Interviewer: The target is the PIN family toxin component of a toxin-antitoxin system from Cyclobacteriaceae: MKNRAFIDTNIFLDLILDRGDFGSRVQKFLESSANRQVKLFTSVSCIQTIIYVLQKSNISPKVIRETIAKINLLVHLTQTNSEDIERAIQSEFKDLEDAILYQTAISNQCAYFITRNIKDFPKNFDKISVLLPEKF

The starting binder is a nanobody, numbered sequentially along its chain: QLQLVESGGGLVQAGGSLRLSCTASGRTYTMGWFRQGPGKEREFVARINSGALLIYYADSVKGRFTISRDNAKNTLYLQMNSLKSEDTAVYYCAAERYDDSSGRFVVESWGKGTRVTVSS

Co-folded model of the target and the binder:
Amino acid sequence: MKNRAFIDTNIFLDLILDRGDFGSRVQKFLESSANRQVKLFTSVSCIQTIIYVLQKSNISPKVIRETIAKINLLVHLTQTNSEDIERAIQSEFKDLEDAILYQTAISNQCAYFITRNIKDFPKNFDKISVLLPEKF
Amino acid sequence: QLQLVESGGGLVQAGGSLRLSCTASGRTYTMGWFRQGPGKEREFVARINSGALLIYYADSVKGRFTISRDNAKNTLYLQMNSLKSEDTAVYYCAAERYDDSSGRFVVESWGKGTRVTVSS
Repeated sequence: MKNRAFIDTNIFLDLILDRGDFGSRVQKFLESSANRQVKLFTSVSCIQTIIYVLQKSNISPKVIRETIAKINLLVHLTQTNSEDIERAIQSEFKDLEDAILYQTAISNQCAYFITRNIKDFPKNFDKISVLLPEKF
Repeated sequence: QLQLVESGGGLVQAGGSLRLSCTASGRTYTMGWFRQGPGKEREFVARINSGALLIYYADSVKGRFTISRDNAKNTLYLQMNSLKSEDTAVYYCAAERYDDSSGRFVVESWGKGTRVTVSS
């Protein structure tokens, strides 16, 4: 099953906050994914992080609800299990949160992990392809 | 310096329709429409991000107005249907940018406005 892509939190934030050219790159990724019939995944923890960031940006509760509803139509939600945490702890990642998302993606059989911060990931991507949205 | 030029304003009867356009001279991200009625403060009407995923409306215009954009033409639109006399205002195009240091959106540029008059 090579048509499953896990989407990192910051990819959604780039789209939502329209941060420079990154928002446009995410939009093109979403269009390409739809055309290629790629199933998109993210974790419930990513959704929680998006909500937190939007609250800190003084976005109203009504707008936050509308935004999350739109994201929920785009993706399938996963959860992280204890085995994902154990593998993340044992990993070479510098950022433990990134490690947990990476292991979550693997345990949910994603072939791709879409992120802006490629350099923070292990160089050996044996189990999953780590890509910028514009490289997909 | 980013320039925004609105067009499409005019006189229309209540119940009628009007389409506003705003052409930008350069790169834009989140864009919006604001309006200022006679003797009133400028108020938010609608906002759309560059990807068109996130669209927001003031409660007073929901269901009647539609914001859209054509990024290839650097143009923002406002389709205004079922117009009411209280929609009479000068309509302003705005370009916003997310400011990382403050964690807030700021209006980078305003247009000069286009007048919409809705007659009974």

Designer: All the structures and outcomes here are computed predictions, not measurements.

Interviewer: The first mutant is Y29→H/L53→F. Binder Y29 rests against target D18 and G20, while binder L53 touches target L15 and hydrogen-bonds through its backbone to K70. What happens?

Designer: Predicted binding is about the same, so the starting design remains the template, the best so far and the base for further edits. H29 hydrogen-bonds to the target's G20 backbone and touches D21. F53 keeps the backbone bond and spreads over target L15, I16, T67, K70, I71 and L74, but binder L54 loses target I16. Gains and losses may cancel.

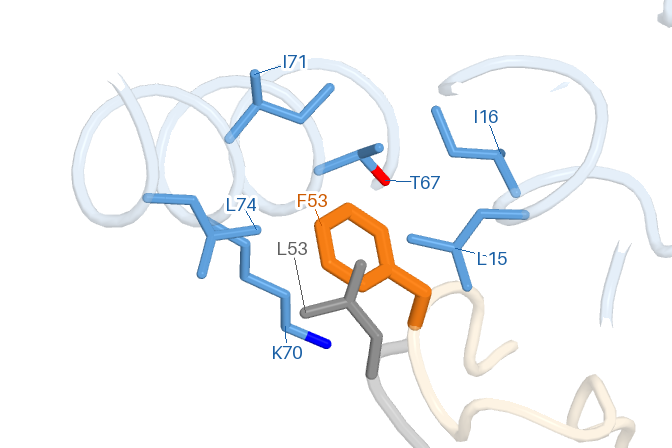
L53→F, with the old side chain gray, the new one orange, and target L15, I16, T67, K70, I71 and L74 blue. Only one of the repeated predictions is pictured each time, with dashes for its possible hydrogen bonds; the text counts only contacts that most of the models share.

Interviewer: Binder F105 lies against target L17. What about F105→Y?

Designer: That mutant is predicted to bind more weakly. Y105 trades the nonpolar contact for a hydrogen bond to the target's L17 backbone. Binder N49 loses its bond to the target's L15 backbone and touches D18. The new bond may not repay those losses.

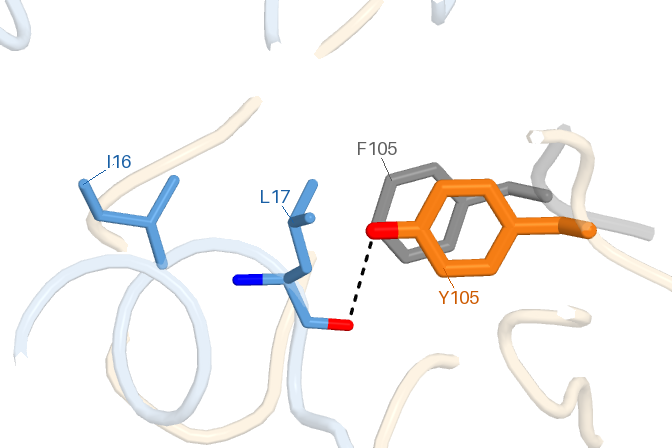
F105→Y beside target I16 and L17.

Interviewer: And L53→R/L54→I? Binder L53 meets target L15 and K70, and binder L54 sits against target I16 and T67.

Designer: The pair is computed to be strongly unfavorable, with no reliable placement of the binder. A charge may suit this largely nonpolar patch poorly, or isoleucine's branching may fit badly, but the effects can't be separated.

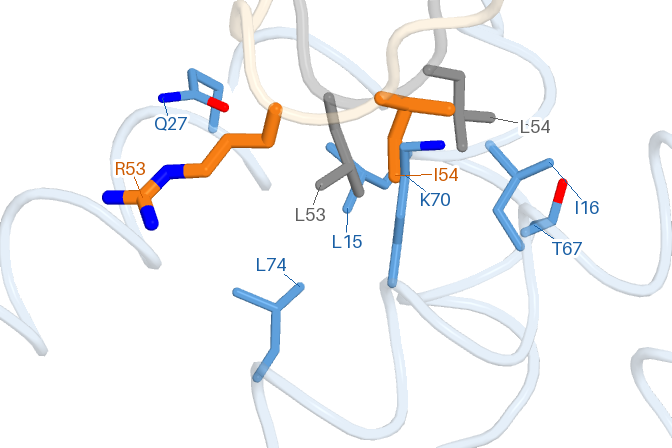
L53→R/L54→I near target L15, I16, T67 and K70.

Interviewer: How does G103→F/F105→Y fare? Binder G103 only grazes target S57, and binder F105 has its contact with target L17.

Designer: It is predicted to bind more tightly and becomes the template. F103 lies against target V53 and K56, Y105 again bonds to the target's L17 backbone, and binder R104 gains a hydrogen bond to the target's K56 backbone. Since F105→Y alone is unfavorable, the gain points to F103, whose ring probably covers helix surface that glycine leaves bare.

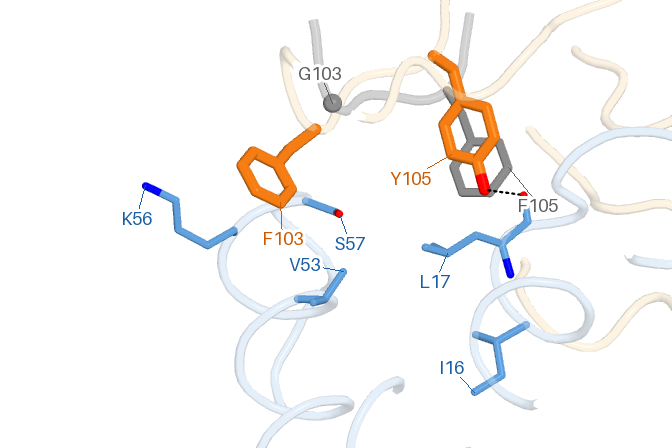
G103→F/F105→Y with target I16, L17, V53, K56 and S57.

Interviewer: What if F103→T replaces that ring on target V53 and K56?

Designer: The edit is computed to be unfavorable, so F103 stays. Threonine hydrogen-bonds to the target's K56 backbone but gives up the ring's contacts, suggesting that nonpolar coverage matters more here.

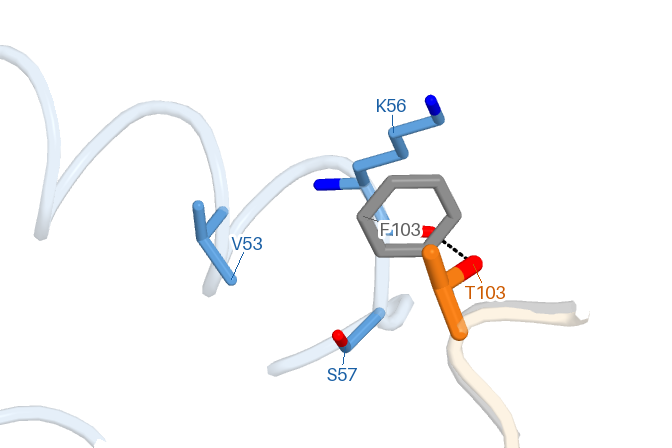
F103→T beside target V53, K56 and S57.

Interviewer: Take Y56→M/Y98→T. In this template binder Y56 has no consistent partner, while binder Y98 lies against target L17 and R19 and hydrogen-bonds to S57.

Designer: This mutant is predicted to bind far more weakly, and its bound arrangement is too uncertain to read. Threonine is probably too short to span tyrosine's contacts, though the methionine may contribute.

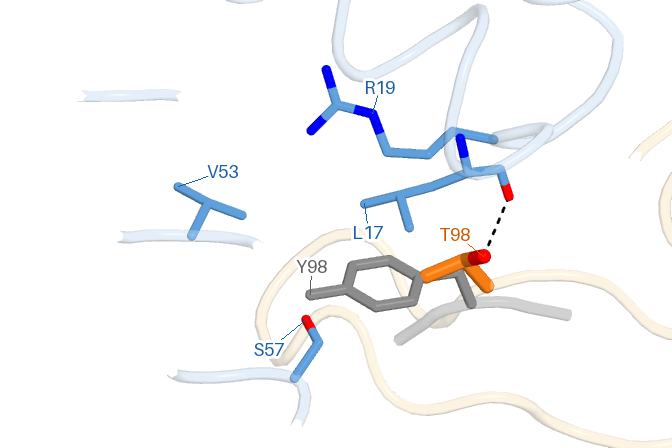
Y98→T among target L17, R19, V53 and S57.

Interviewer: What about S50→N/Y98→F? Binder Y98 has those same partners, and binder S50 hydrogen-bonds to target D18 through both backbone and side chain.

Designer: Together they are computed to be very unfavorable. F98 touches target L17, R19 and S57 but has no hydroxyl to bond with, and N50 keeps only the backbone bond to target D18. Binder R104 also loses its bond to target K56. Either missing hydroxyl could matter.

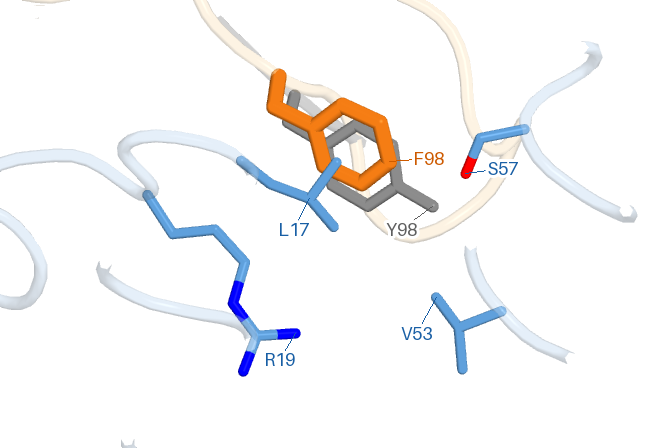
Y98→F with target L17, R19, V53 and S57.

Interviewer: And S50→D/Y56→F, changing the serine bonded to target D18 and the unengaged tyrosine?

Designer: It is predicted to bind more weakly. D50 keeps the backbone bond but puts a negative charge beside target D18, where repulsion is likely. F56 only brushes target N58 and S60. Elsewhere, binder R27 loses its salt bridge to target D21, and binder Y29 loses its bond to that residue and its contact with target G20.

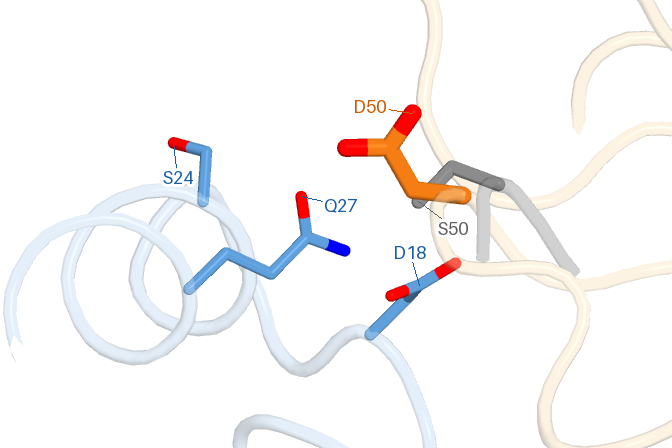
S50→D near target D18, S24 and Q27.

Interviewer: What does Y98→Q do alone, at the position touching target L17, R19 and S57?

Designer: It is computed to be highly unfavorable, leaving no dependable model of the complex. This single edit shows that Y98 itself matters. Glutamine can hydrogen-bond, but probably lacks the reach and broad face of tyrosine.

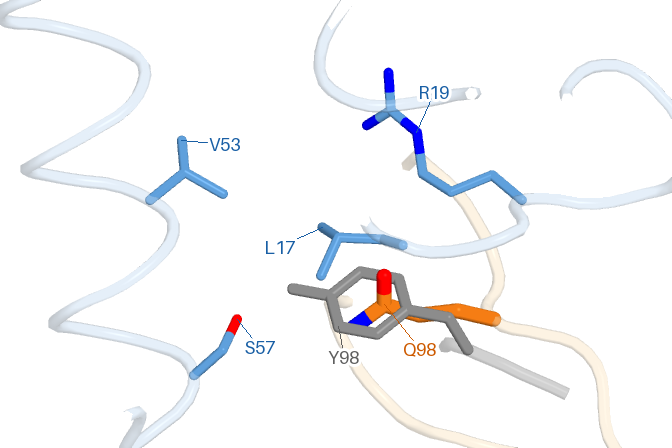
Y98→Q beside target L17, R19, V53 and S57.

Interviewer: Consider N49→I/Y98→P. Binder N49 now hydrogen-bonds to the target's I16 backbone and touches D18, and binder Y98 still spans target L17, R19 and S57.

Designer: The mutant is predicted to bind much more weakly, with no trustworthy contacts to inspect. Proline removes the aromatic ring and constrains the backbone, while isoleucine's side chain cannot hydrogen-bond. Losing Y98 may be explanation enough.

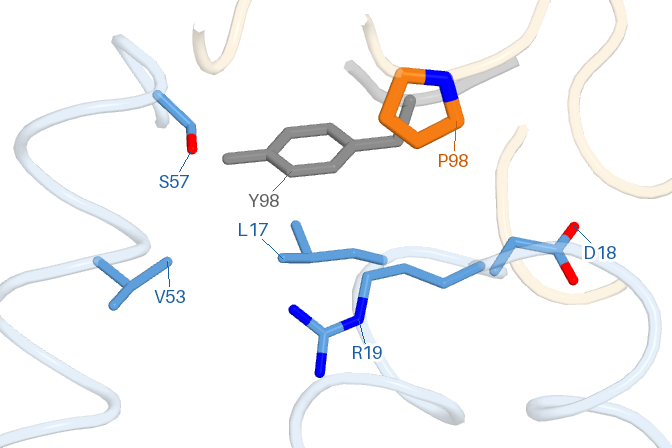
Y98→P, with the mutant laid onto the template's pose, near target L17, D18, R19, V53 and S57.

Interviewer: How about Y29→N/R104→Y? Binder Y29 touches target G20 and D21, hydrogen-bonding to the latter, and binder R104 bonds to the target's K56 backbone.

Designer: That combination is computed to be strongly unfavorable. N29 touches target D18 and bonds to the G20 backbone, Y104 bonds to target N58, and binder R27 loses its salt bridge to target D21. The new hydrogen bonds apparently don't replace what is lost, though neither edit can be blamed alone.

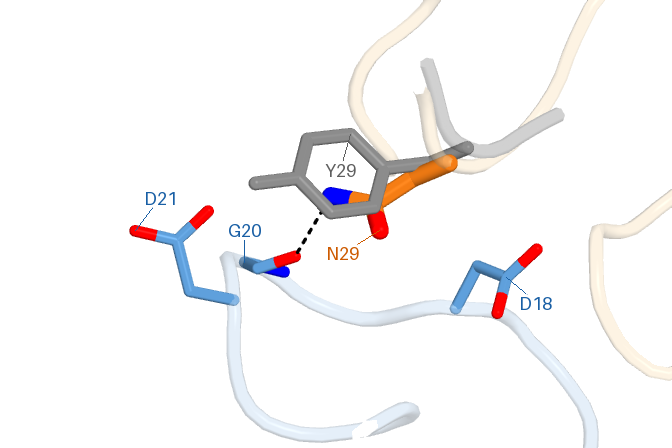
Y29→N with target D18, G20 and D21.

Interviewer: And L54→I/F103→G? Binder L54 currently touches target I59, and binder F103 covers target V53 and K56.

Designer: It is predicted to bind far more weakly, and the binder's position becomes uncertain. Removing the ring plausibly undoes the earlier gain. L54→I appears in another very unfavorable mutant, but never alone, so its share is unknown.

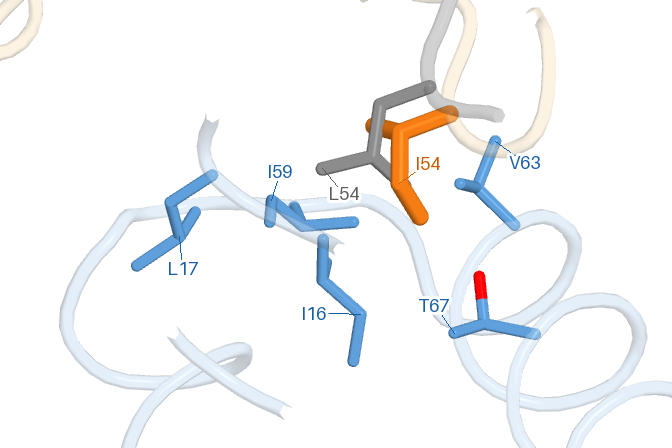
L54→I among target I16, L17, I59, V63 and T67.

Interviewer: What comes of N49→T/D100→E? Binder N49 contacts the target's I16 backbone and D18, and binder D100 forms a salt bridge with target R19.

Designer: The pair is computed to be favorable, and both edits enter the template. T49 touches target D18 without the bond to I16. E100 lies along target R19 and forms salt bridges with both R19 and R116. Glutamate's extra carbon plausibly brings the second arginine within reach, but threonine may contribute too.

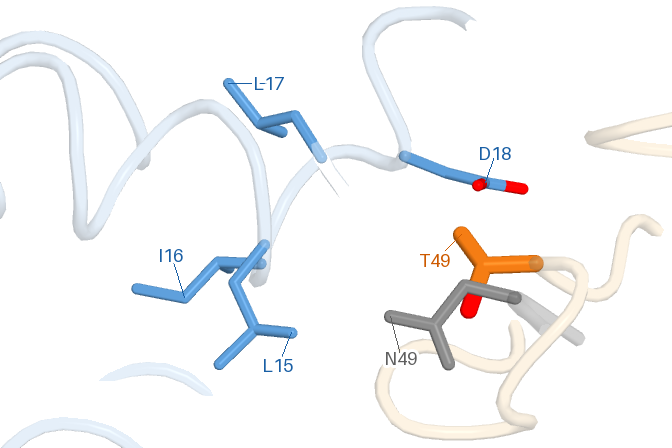
N49→T beside target L15, I16, L17 and D18.

Interviewer: Next is L54→P/F103→L. Binder L54 now meets target I16 and I59, and binder F103 still covers target V53 and K56.

Designer: This one is predicted to bind more weakly. P54 only skims target V63, and L103 keeps target K56 and makes a backbone hydrogen bond to S57, but loses V53. Binder I55 and Y56 gain contacts around target N58 to S60, while binder L53 loses target L15. Reduced cover of the original nonpolar patches is a likely cost.

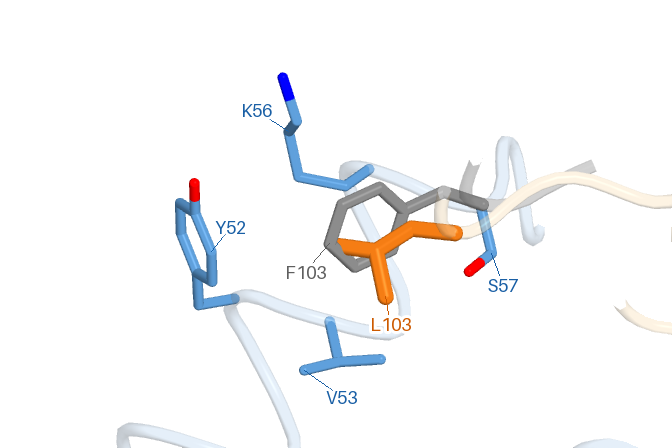
F103→L near target Y52, V53, K56 and S57.

Interviewer: What of T49→S/R104→E? Binder T49 touches target D18, and binder R104 bonds to the target's K56 backbone.

Designer: These edits are computed to be unfavorable, so the template stands. S49 still touches target D18 and binder Y105 gains contact with target L17, but E104 finds no lasting partner. Losing arginine's bond may explain it, although threonine's methyl group could also matter.

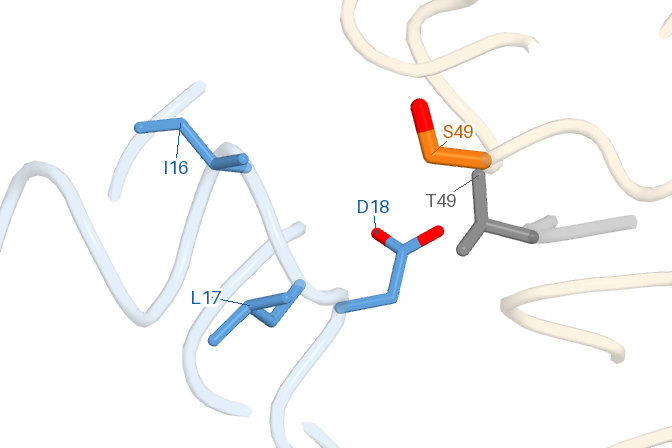
T49→S with target I16, L17 and D18.

Interviewer: Binder G51 has no consistent contact with the target. What does G51→F do?

Designer: The mutant is predicted to bind more tightly and becomes the template. F51 settles against target L15, S24 and Q27, and binder R27 gains a hydrogen bond to target S24. The ring probably fills unused space against these helical residues.

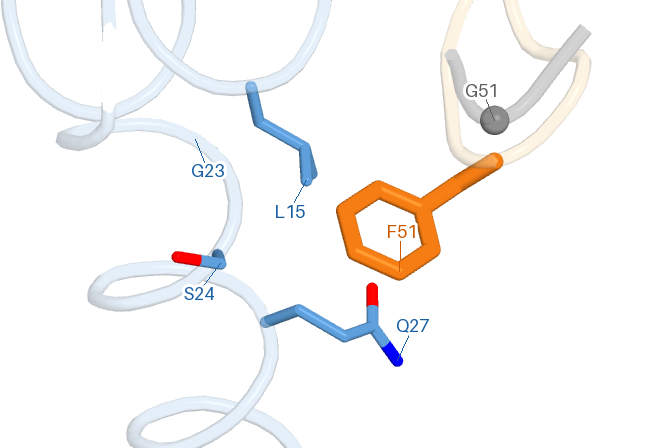
G51→F beside target L15, G23, S24 and Q27.

Interviewer: Which design is best overall?

Designer: The one carrying N49→T/G51→F/D100→E/G103→F/F105→Y. It is predicted to bind far more tightly than the start, with a confidently modelled interface: QLQLVESGGGLVQAGGSLRLSCTASGRTYTMGWFRQGPGKEREFVARITSFALLIYYADSVKGRFTISRDNAKNTLYLQMNSLKSEDTAVYYCAAERYDESSFRYVVESWGKGTRVTVSS

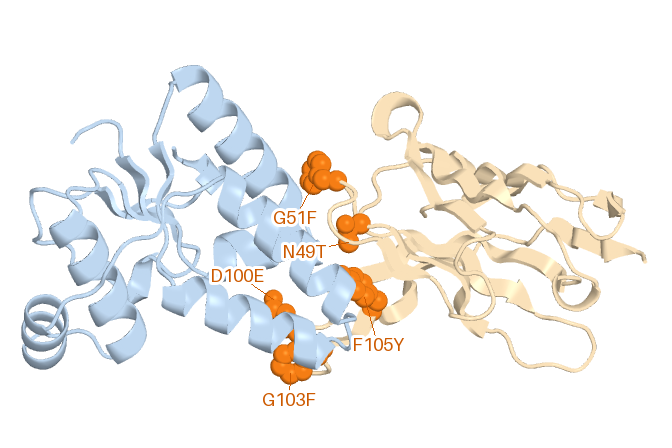
The final complex, with the target pale blue, the binder pale orange and side chains that differ from the start as orange spheres.

Interviewer: So what does this target want from a binder?

Designer: The predictions favor a polar grip on the target's D18–R19 loop. Binder T30 and S50 hydrogen-bond to target D18, with binder T49 alongside, and a glutamate at binder 100 reaches target R19 and R116. Tyrosine at binder 98 links target L17, R19 and S57, and every mutant replacing it is computed to be very unfavorable.

Around that loop they favor nonpolar bulk: phenylalanine at binder 51 against target L15, S24 and Q27, and at binder 103 against target V53 and K56. Binder leucines 53 and 54 cover target L15 to L17 and I59. Binder Y29 rests on target G20 and D21, and binder R104 bonds to the target's K56 backbone. Binder Y105 is carried along without evidence that it helps.

They argue against replacing binder Y98 or shrinking F103. With less certainty, because the edits come in pairs, they also disfavor placing an acid beside target D18, disturbing the binder's two leucines, or giving up its Y29, S50 or R104.